# A minibinder on the strand and helices of ParE

The binder in this study covers a surface of the plasmid stabilization system protein ParE, from the Chryseobacterium group, formed by the N-terminal strand and the two helices that follow it. The strand offers backbone hydrogen bonds, and the helices mix hydrophobic side chains with charged ones. Every structure and outcome described here is computed, with no measurement behind it.

The target sequence is: MFQIKWTKKALLSLAETLEYWNTHNSSETYSKKLRLEVKKKQLELSENPKIGIKTAFDEIYKIKILKYYSLFFRFQNDKIEILAFWDNRRNPDNLEL

The starting design, an 85-residue minibinder, is: NPMTKAQVRELSRIAIERWWAGPRDDLEYVAPVGKSHAEILRMAQDILAKGKKEKGAKTKAEAARKMDIPVLLQLLMISAMYDMQ

Predicted structure:
């Protein structure tokens, strides 16, 4: 299994998204679903990084997280680095990797 | 002492509020992939206990407010993503 590391930016983006849905919905149902999917996808990535979809950037791939989110990651030198947790509905020009 | 949902949410709010305090390194937050629930709870408890001891904190919330940001974010990684109940 490959080790997965997160950037500060990616981790905080996920944490903000989880807290937003907890507060907005007055329920933890969607945030729990999101957390479980992120956990599942991390396990799948750690076993097979090739499940990622290529991006325009060398060595940077993405996977979908539920309907609206993606994880962007680099796979290089047998290391998986999560660079962004991204809401696909946002303006793509704001994505910084 | 396992962490409650309320404690995890408070850690998340503290981490978000401190987000602009300036990072140390970008790639320091290791995901506990493939670890059992019991192992993840132990990792979180160890981070909290160390933070309380080193910072002289009396509560978990006080410890979280006093932790170095990289340590707090590692705890947040474990706690928020891996359903610490």
């Amino acid at each position: 299994m490959f080790q997965i590391k997160w950037t500060k930016k990616a981790l905080l983006s996920l944490a903000e998204t989880l807290e937003y849905w907890n507060t907005h919905n007055s329920s933890e149902t969607y945030s729990k679903k999101l957390r479980l999917e992120v956990k599942k996808k991390q396990l799948e990535l750690s076993e097979n990084p090739k499940i990622g979809i290529k991006t325009a950037f060398d060595e940077i791939y993405k996977i979908k997280i539920l309907k609206y989110y993606s994880l962007f990651f680099r796979f290089q030198n047998d290391k998986i680095e999560i660079l962004a947790f991204w809401d696909n509905r946002r303006n793509p020009d704001n994505l910084e990797l | 002492n396992p962490m409650t949902k309320a404690q995890v949410r408070e850690l998340s709010r503290i981490a978000i509020e401190r987000w602009w305090a300036g990072p140390r390194d970008d790639l320091e937050y290791v995901a506990p992939v493939g670890k059992s629930h019991a192992e993840i709870l132990r990792m979180a408890q160890d981070i909290l206990a160390k933070g309380k001891k080193e910072k002289g904190a009396k509560t978990k919330a006080e410890a979280a407010r006093k932790m170095d940001i990289p340590v707090l974010l590692q705890l947040l990684m474990i706690s928020a993503m891996y359903d610490m109940q």

Each trial changes the baseline, the best design so far, and is compared with it. Changes always refer to the binder.

## 1. R13Y/Y29L

R13Y/Y29L ranks lower than the starting design. In the baseline, R13 on binder helix 1 forms a salt bridge with target E19, while Y29 on the binder's strand pairs its backbone with target W6 and rests against T7, K8 and L11. The variant cannot be placed reliably on the target. Loss of the salt bridge is a plausible cost, but the two changes are not separated.

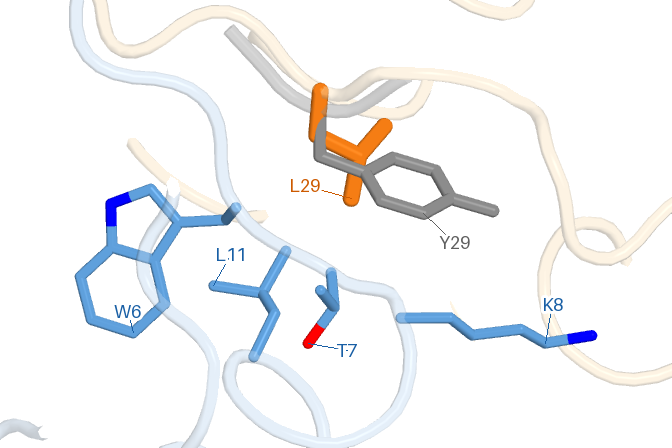
Y29L is shown with target W6, T7, K8 and L11, with the old side chain in gray, the new one in orange and target residues in blue. These views use one predicted model apiece and draw its polar contacts as dashes; some don't hold up in repeat predictions, and the text doesn't count them.

## 2. A15L/L73P

The pair A15L/L73P is predicted to impair binding. Binder A15, in helix 1, only grazes target L12, whereas binder L73, in helix 4, lies against target K8 and L12. No dependable model of the new complex emerges. Proline lacks the amide hydrogen that a helix uses and may distort helix 4, although crowding by the larger residue at position 15 could also contribute.

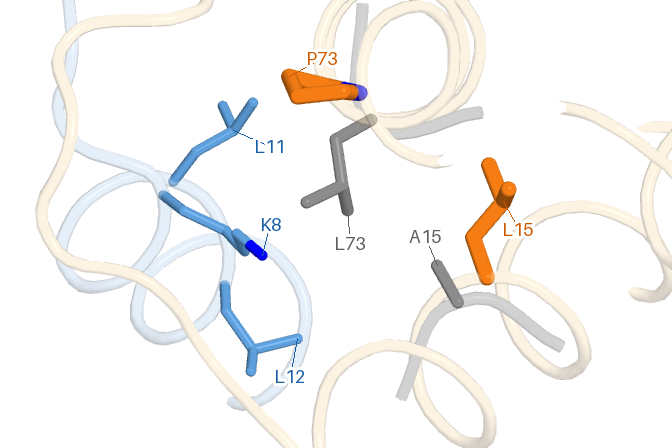
L73P and A15L are shown with target K8, L11 and L12.

## 3. L76H

L76H underperforms in silico. The original leucine projects from binder helix 4 onto target A15, whose small methyl group allows a close hydrophobic approach. The variant's binding geometry is uncertain, but the more polar, flat ring of histidine is probably a poorer partner for this patch.

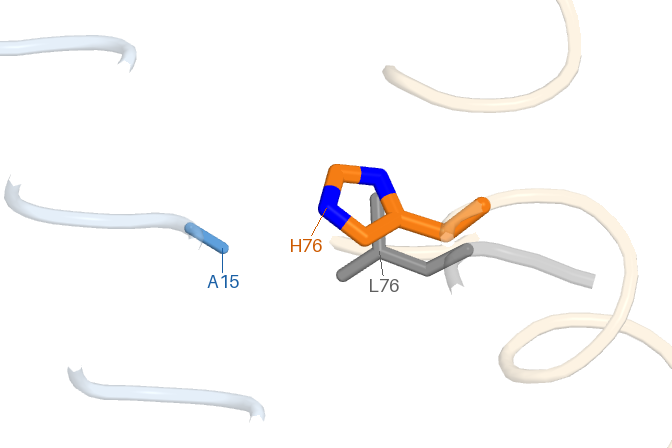
L76H is shown beside target A15.

## 4. V33E

With V33E, the design ranks far worse. Binder V33 sits in a loop and nestles among target I4, Q42 and L43, where the strand meets the second helix. The prediction does not settle on a bound arrangement for the variant. A likely reason is that glutamate would have to shed water to enter this largely nonpolar site, with no positive partner among those residues.

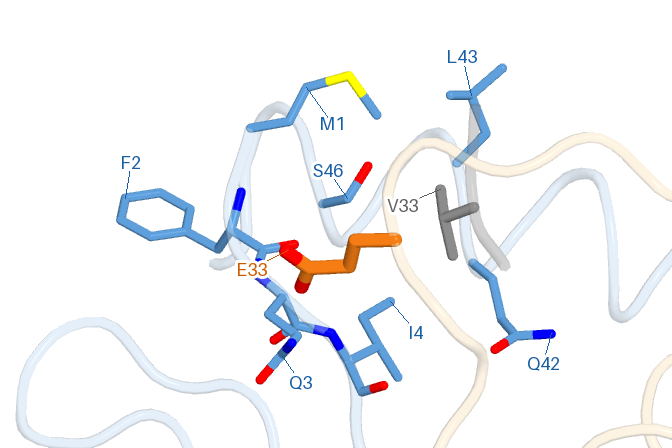
V33E, laid onto the baseline's pose, is shown with target residues including I4, Q42, L43 and S46.

## 5. P23D

P23D is expected to reduce affinity. This binder loop proline makes only glancing contact with target K8, and the variant yields no trustworthy pose. Aspartate might seem a good neighbor for lysine, so the contacts do not explain the result. Proline's restricted backbone may help to shape the loop.

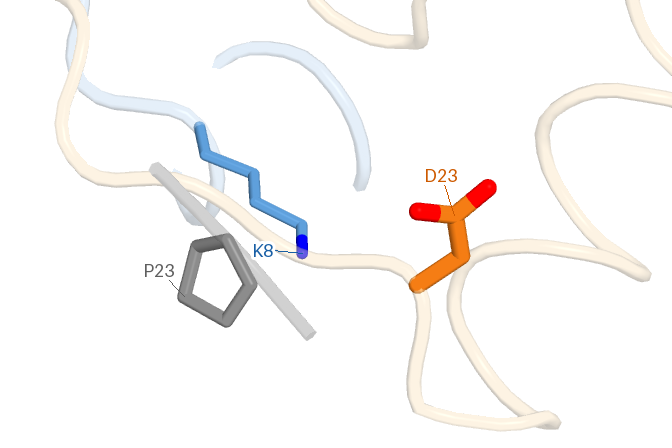
P23D, superimposed on the baseline's pose, is shown with target K8.

## 6. K5A

Shortening a lysine with K5A ranks worse. Binder K5, in helix 1, lies along target E28 and forms a salt bridge with it. Alanine has neither the reach nor the charge to do this, which probably accounts for the decline, though the variant's placement is too uncertain to show new contacts.

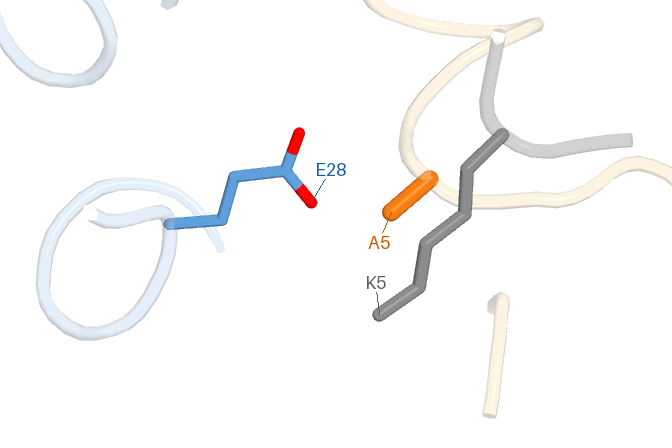
Binder K5A is shown with target E28.

## 7. L73K/M81N

L73K/M81N is predicted to impair binding severely. Both positions belong to binder helix 4, with L73 touching target K8 and L12, and M81 touching target W6, L11 and L14. No credible complex is obtained. Lysine would bring a like charge toward target K8, and asparagine would offer a short polar group to a hydrophobic cluster. Either or both could be responsible.

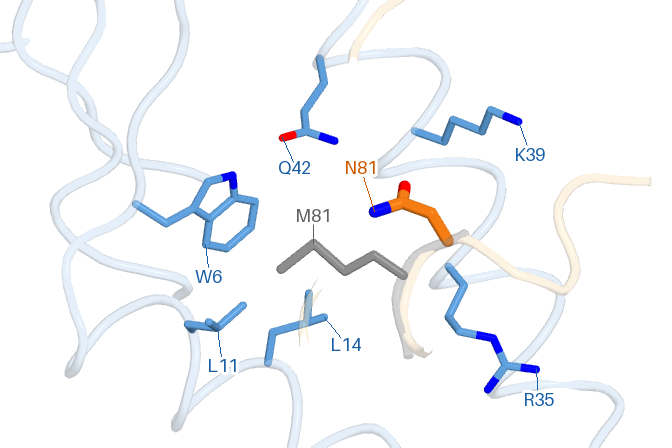
M81N is shown with target W6, L11, L14, R35, K39 and Q42.

## 8. R9E

The charge reversal R9E ranks about the same, so the starting design remains the baseline. From binder helix 1, R9 forms salt bridges with target E19 and E28 and touches N22. Glutamate gives these up and sits near the like charge of target E28, while binder D83 gains a salt bridge with target K32. That gain may compensate, or the arginine's ion pairs may be worth little in competition with water.

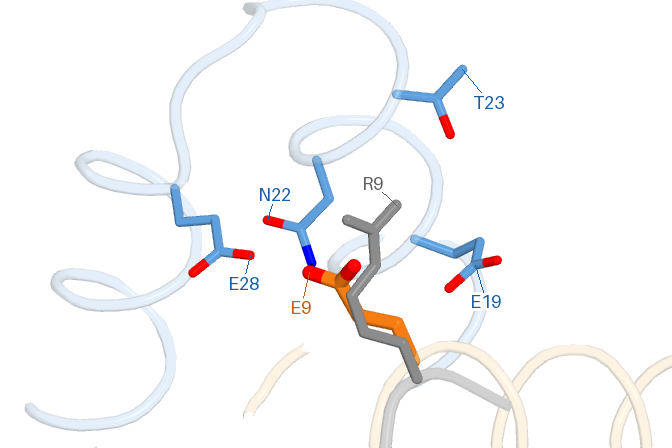
R9E is shown with target E19, N22, T23 and E28.

## 9. Y29A

Y29A ranks far better and becomes the baseline. Alanine preserves the strand's backbone hydrogen bond with target W6 but gives up the tyrosine's packing against target T7, K8 and L11. Nearby, binder L27 gains a backbone hydrogen bond with target K8, and binder E28 comes against target W6. Binder W20 also gains packing with target E16, while binder L73 loses it with target L12.

The bulky ring may have been holding the two backbones apart. If so, a side chain that looks well engaged can cost more than it contributes.

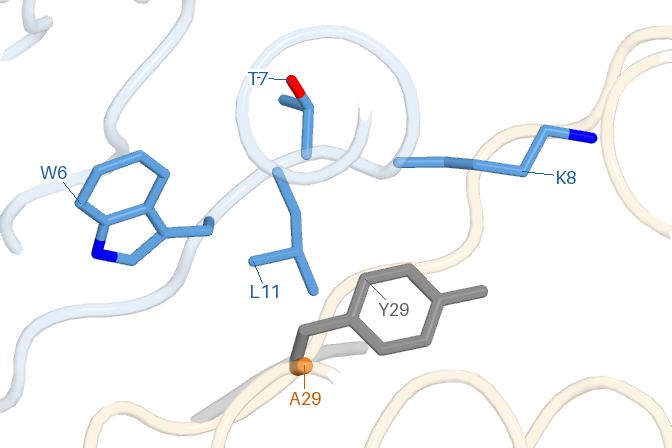
Y29A is shown with target W6, T7, K8 and L11.

## 10. L27Q/D83L

Against the new baseline, L27Q/D83L ranks lower. Both positions lie in binder loops. Glutamine retains the backbone hydrogen bond with target K8, but leucine at 83 forfeits salt bridges with target R35 and K39 and finds no lasting contact. Packing shifts elsewhere, with gains at binder L73, M81 and Y82 and losses at K5, W20 and L76. The missing negative charge is a reasonable suspect, although it is not tested alone.

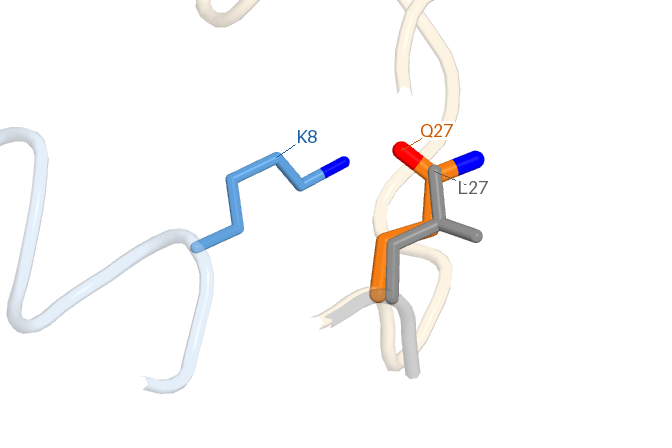
L27Q is shown beside target K8.

## 11. W20K/S79L

W20K/S79L outperforms the baseline in silico, and both changes are carried forward. In binder helix 1, W20 touches and hydrogen-bonds to target E16. Lysine instead makes a salt bridge with that glutamate and lies against target L12, a good match for a hydrocarbon chain with a charged tip. Position 79, in helix 4, has no persistent target contact before or after, and binder P23 and D25 lose a hydrogen bond and packing, respectively, with target K8. Lysine offers the more visible explanation, but the gain belongs to the pair.

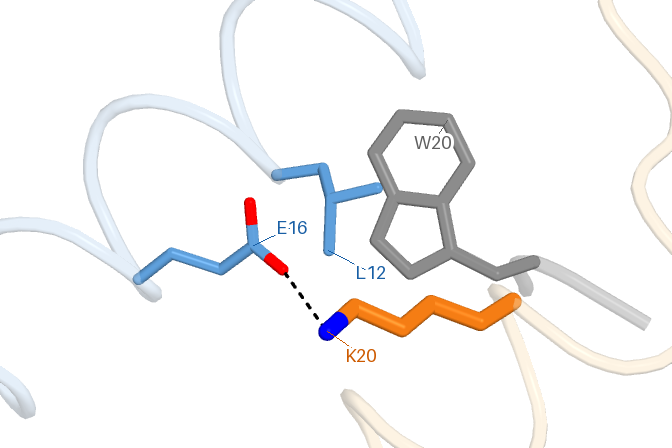
W20K is shown with target L12 and E16.

## 12. R24G

R24G leaves the ranking essentially unchanged and is not kept. The binder's loop arginine only brushes target K8, and glycine makes no sustained contact. This side chain appears to contribute little to recognition.

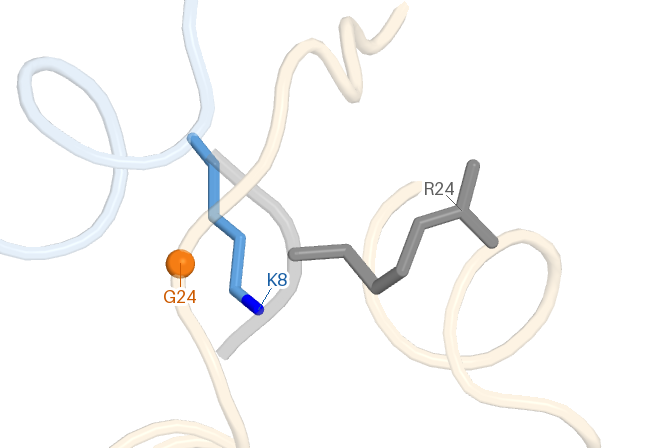
R24G is shown with target K8.

## 13. D83E

The conservative change D83E ranks about level with the baseline, which stays in place. The binder's loop aspartate forms a salt bridge with target K39, whereas the longer glutamate rests against target L36 and K39. Packing may offset the lost ion pair, and the negative charge remains near a basic part of the target.

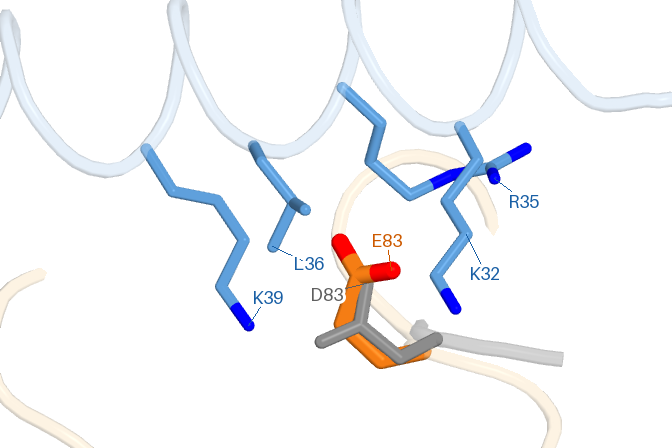
D83E is shown with target K32, R35, L36 and K39.

## 14. M77R/Y82R

M77R/Y82R is expected to reduce affinity sharply. M77, in binder helix 4, covers target W6 and L11, and Y82, in the following loop, has a backbone hydrogen bond with target R35. The variant has no well-defined binding mode. One arginine would put charge on a hydrophobic patch and the other would approach target R35, itself positive, but their separate costs are unknown.

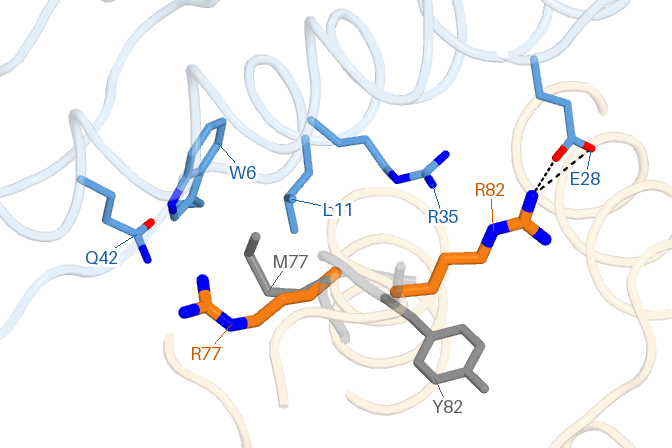
M77R and Y82R are shown with target W6, L11, E28, R35 and Q42.

## 15. R9A

R9A makes little difference to predicted binding and is not adopted. Alanine in binder helix 1 loses the salt bridges with target E19 and E28 and the contact with N22, while binder E28 gains packing against target T7. Together with R9E, this suggests that the arginine is dispensable despite its conspicuous contacts.

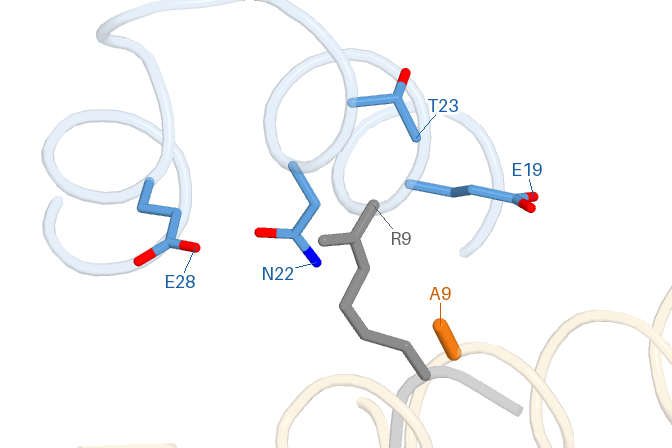
R9A is shown with target E19, N22, T23 and E28.

## 16. W19L/E28V

W19L/E28V is predicted to improve binding and becomes the baseline. Leucine in binder helix 1 meets target K8 and L12, as tryptophan does. On the binder's strand, valine maintains contact with target K5 and W6 while removing a negative charge close to target E81. Elsewhere, binder R9 gains a hydrogen bond with target T23, binder K20 settles against target E16, and binder P23 recovers its backbone hydrogen bond with target K8. Relief of repulsion and valine's preference for strands may both help, though neither change is tested alone.

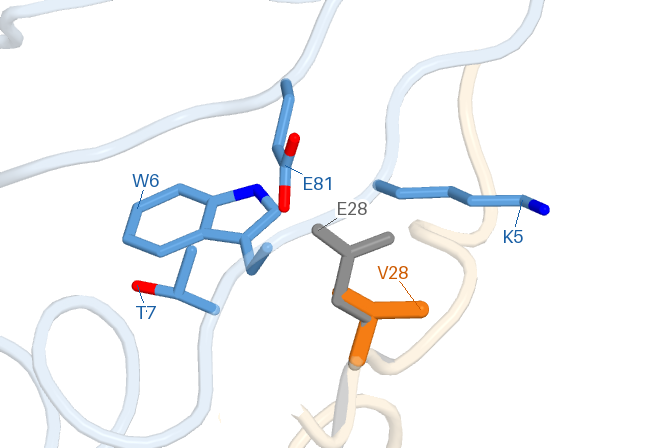
Binder E28V is shown with target K5, W6, T7 and E81.

## What this surface asks of a binder

The best design is that of trial 16, which carries W19L/W20K/E28V/Y29A/S79L. It ranks far higher than the start and has a confidently predicted interface.

Its sequence is: NPMTKAQVRELSRIAIERLKAGPRDDLVAVAPVGKSHAEILRMAQDILAKGKKEKGAKTKAEAARKMDIPVLLQLLMILAMYDMQ

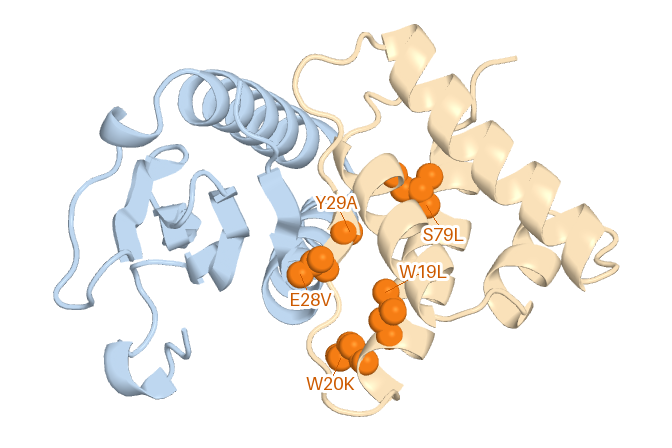
The final complex is shown with the target in pale blue, the binder in pale orange and the side chains that differ from the start as orange spheres.

The predictions favor a binder that pairs its backbone along the target's N-terminal strand, with binder positions 27, 29 and 31 meeting target K8, W6 and I4. Small alanine is strongly preferred to tyrosine at 29, and the best design has an uncharged valine at 28 in place of an acid near target E81.

Beside this pairing, they favor hydrophobic side chains: binder V33 against target I4 and L43, and binder L73, L76, M77 and M81 across the surface containing target W6, L11, A15 and V38. Around that core, the favored design sets binder K5 against target E28, binder R13 against target E19, binder K20 against target E16, and an acidic residue at 83 near target K39. Of these charges, only that of binder K5 is supported by a single change, while binder positions 9 and 24 tolerate the replacements tried.

The predictions argue against a bulky ring at binder position 29, aspartate in place of P23 and probably proline within helix 4. Above all, they disfavor charged or polar side chains on the binder's hydrophobic face, a feature shared by all the steepest computed losses.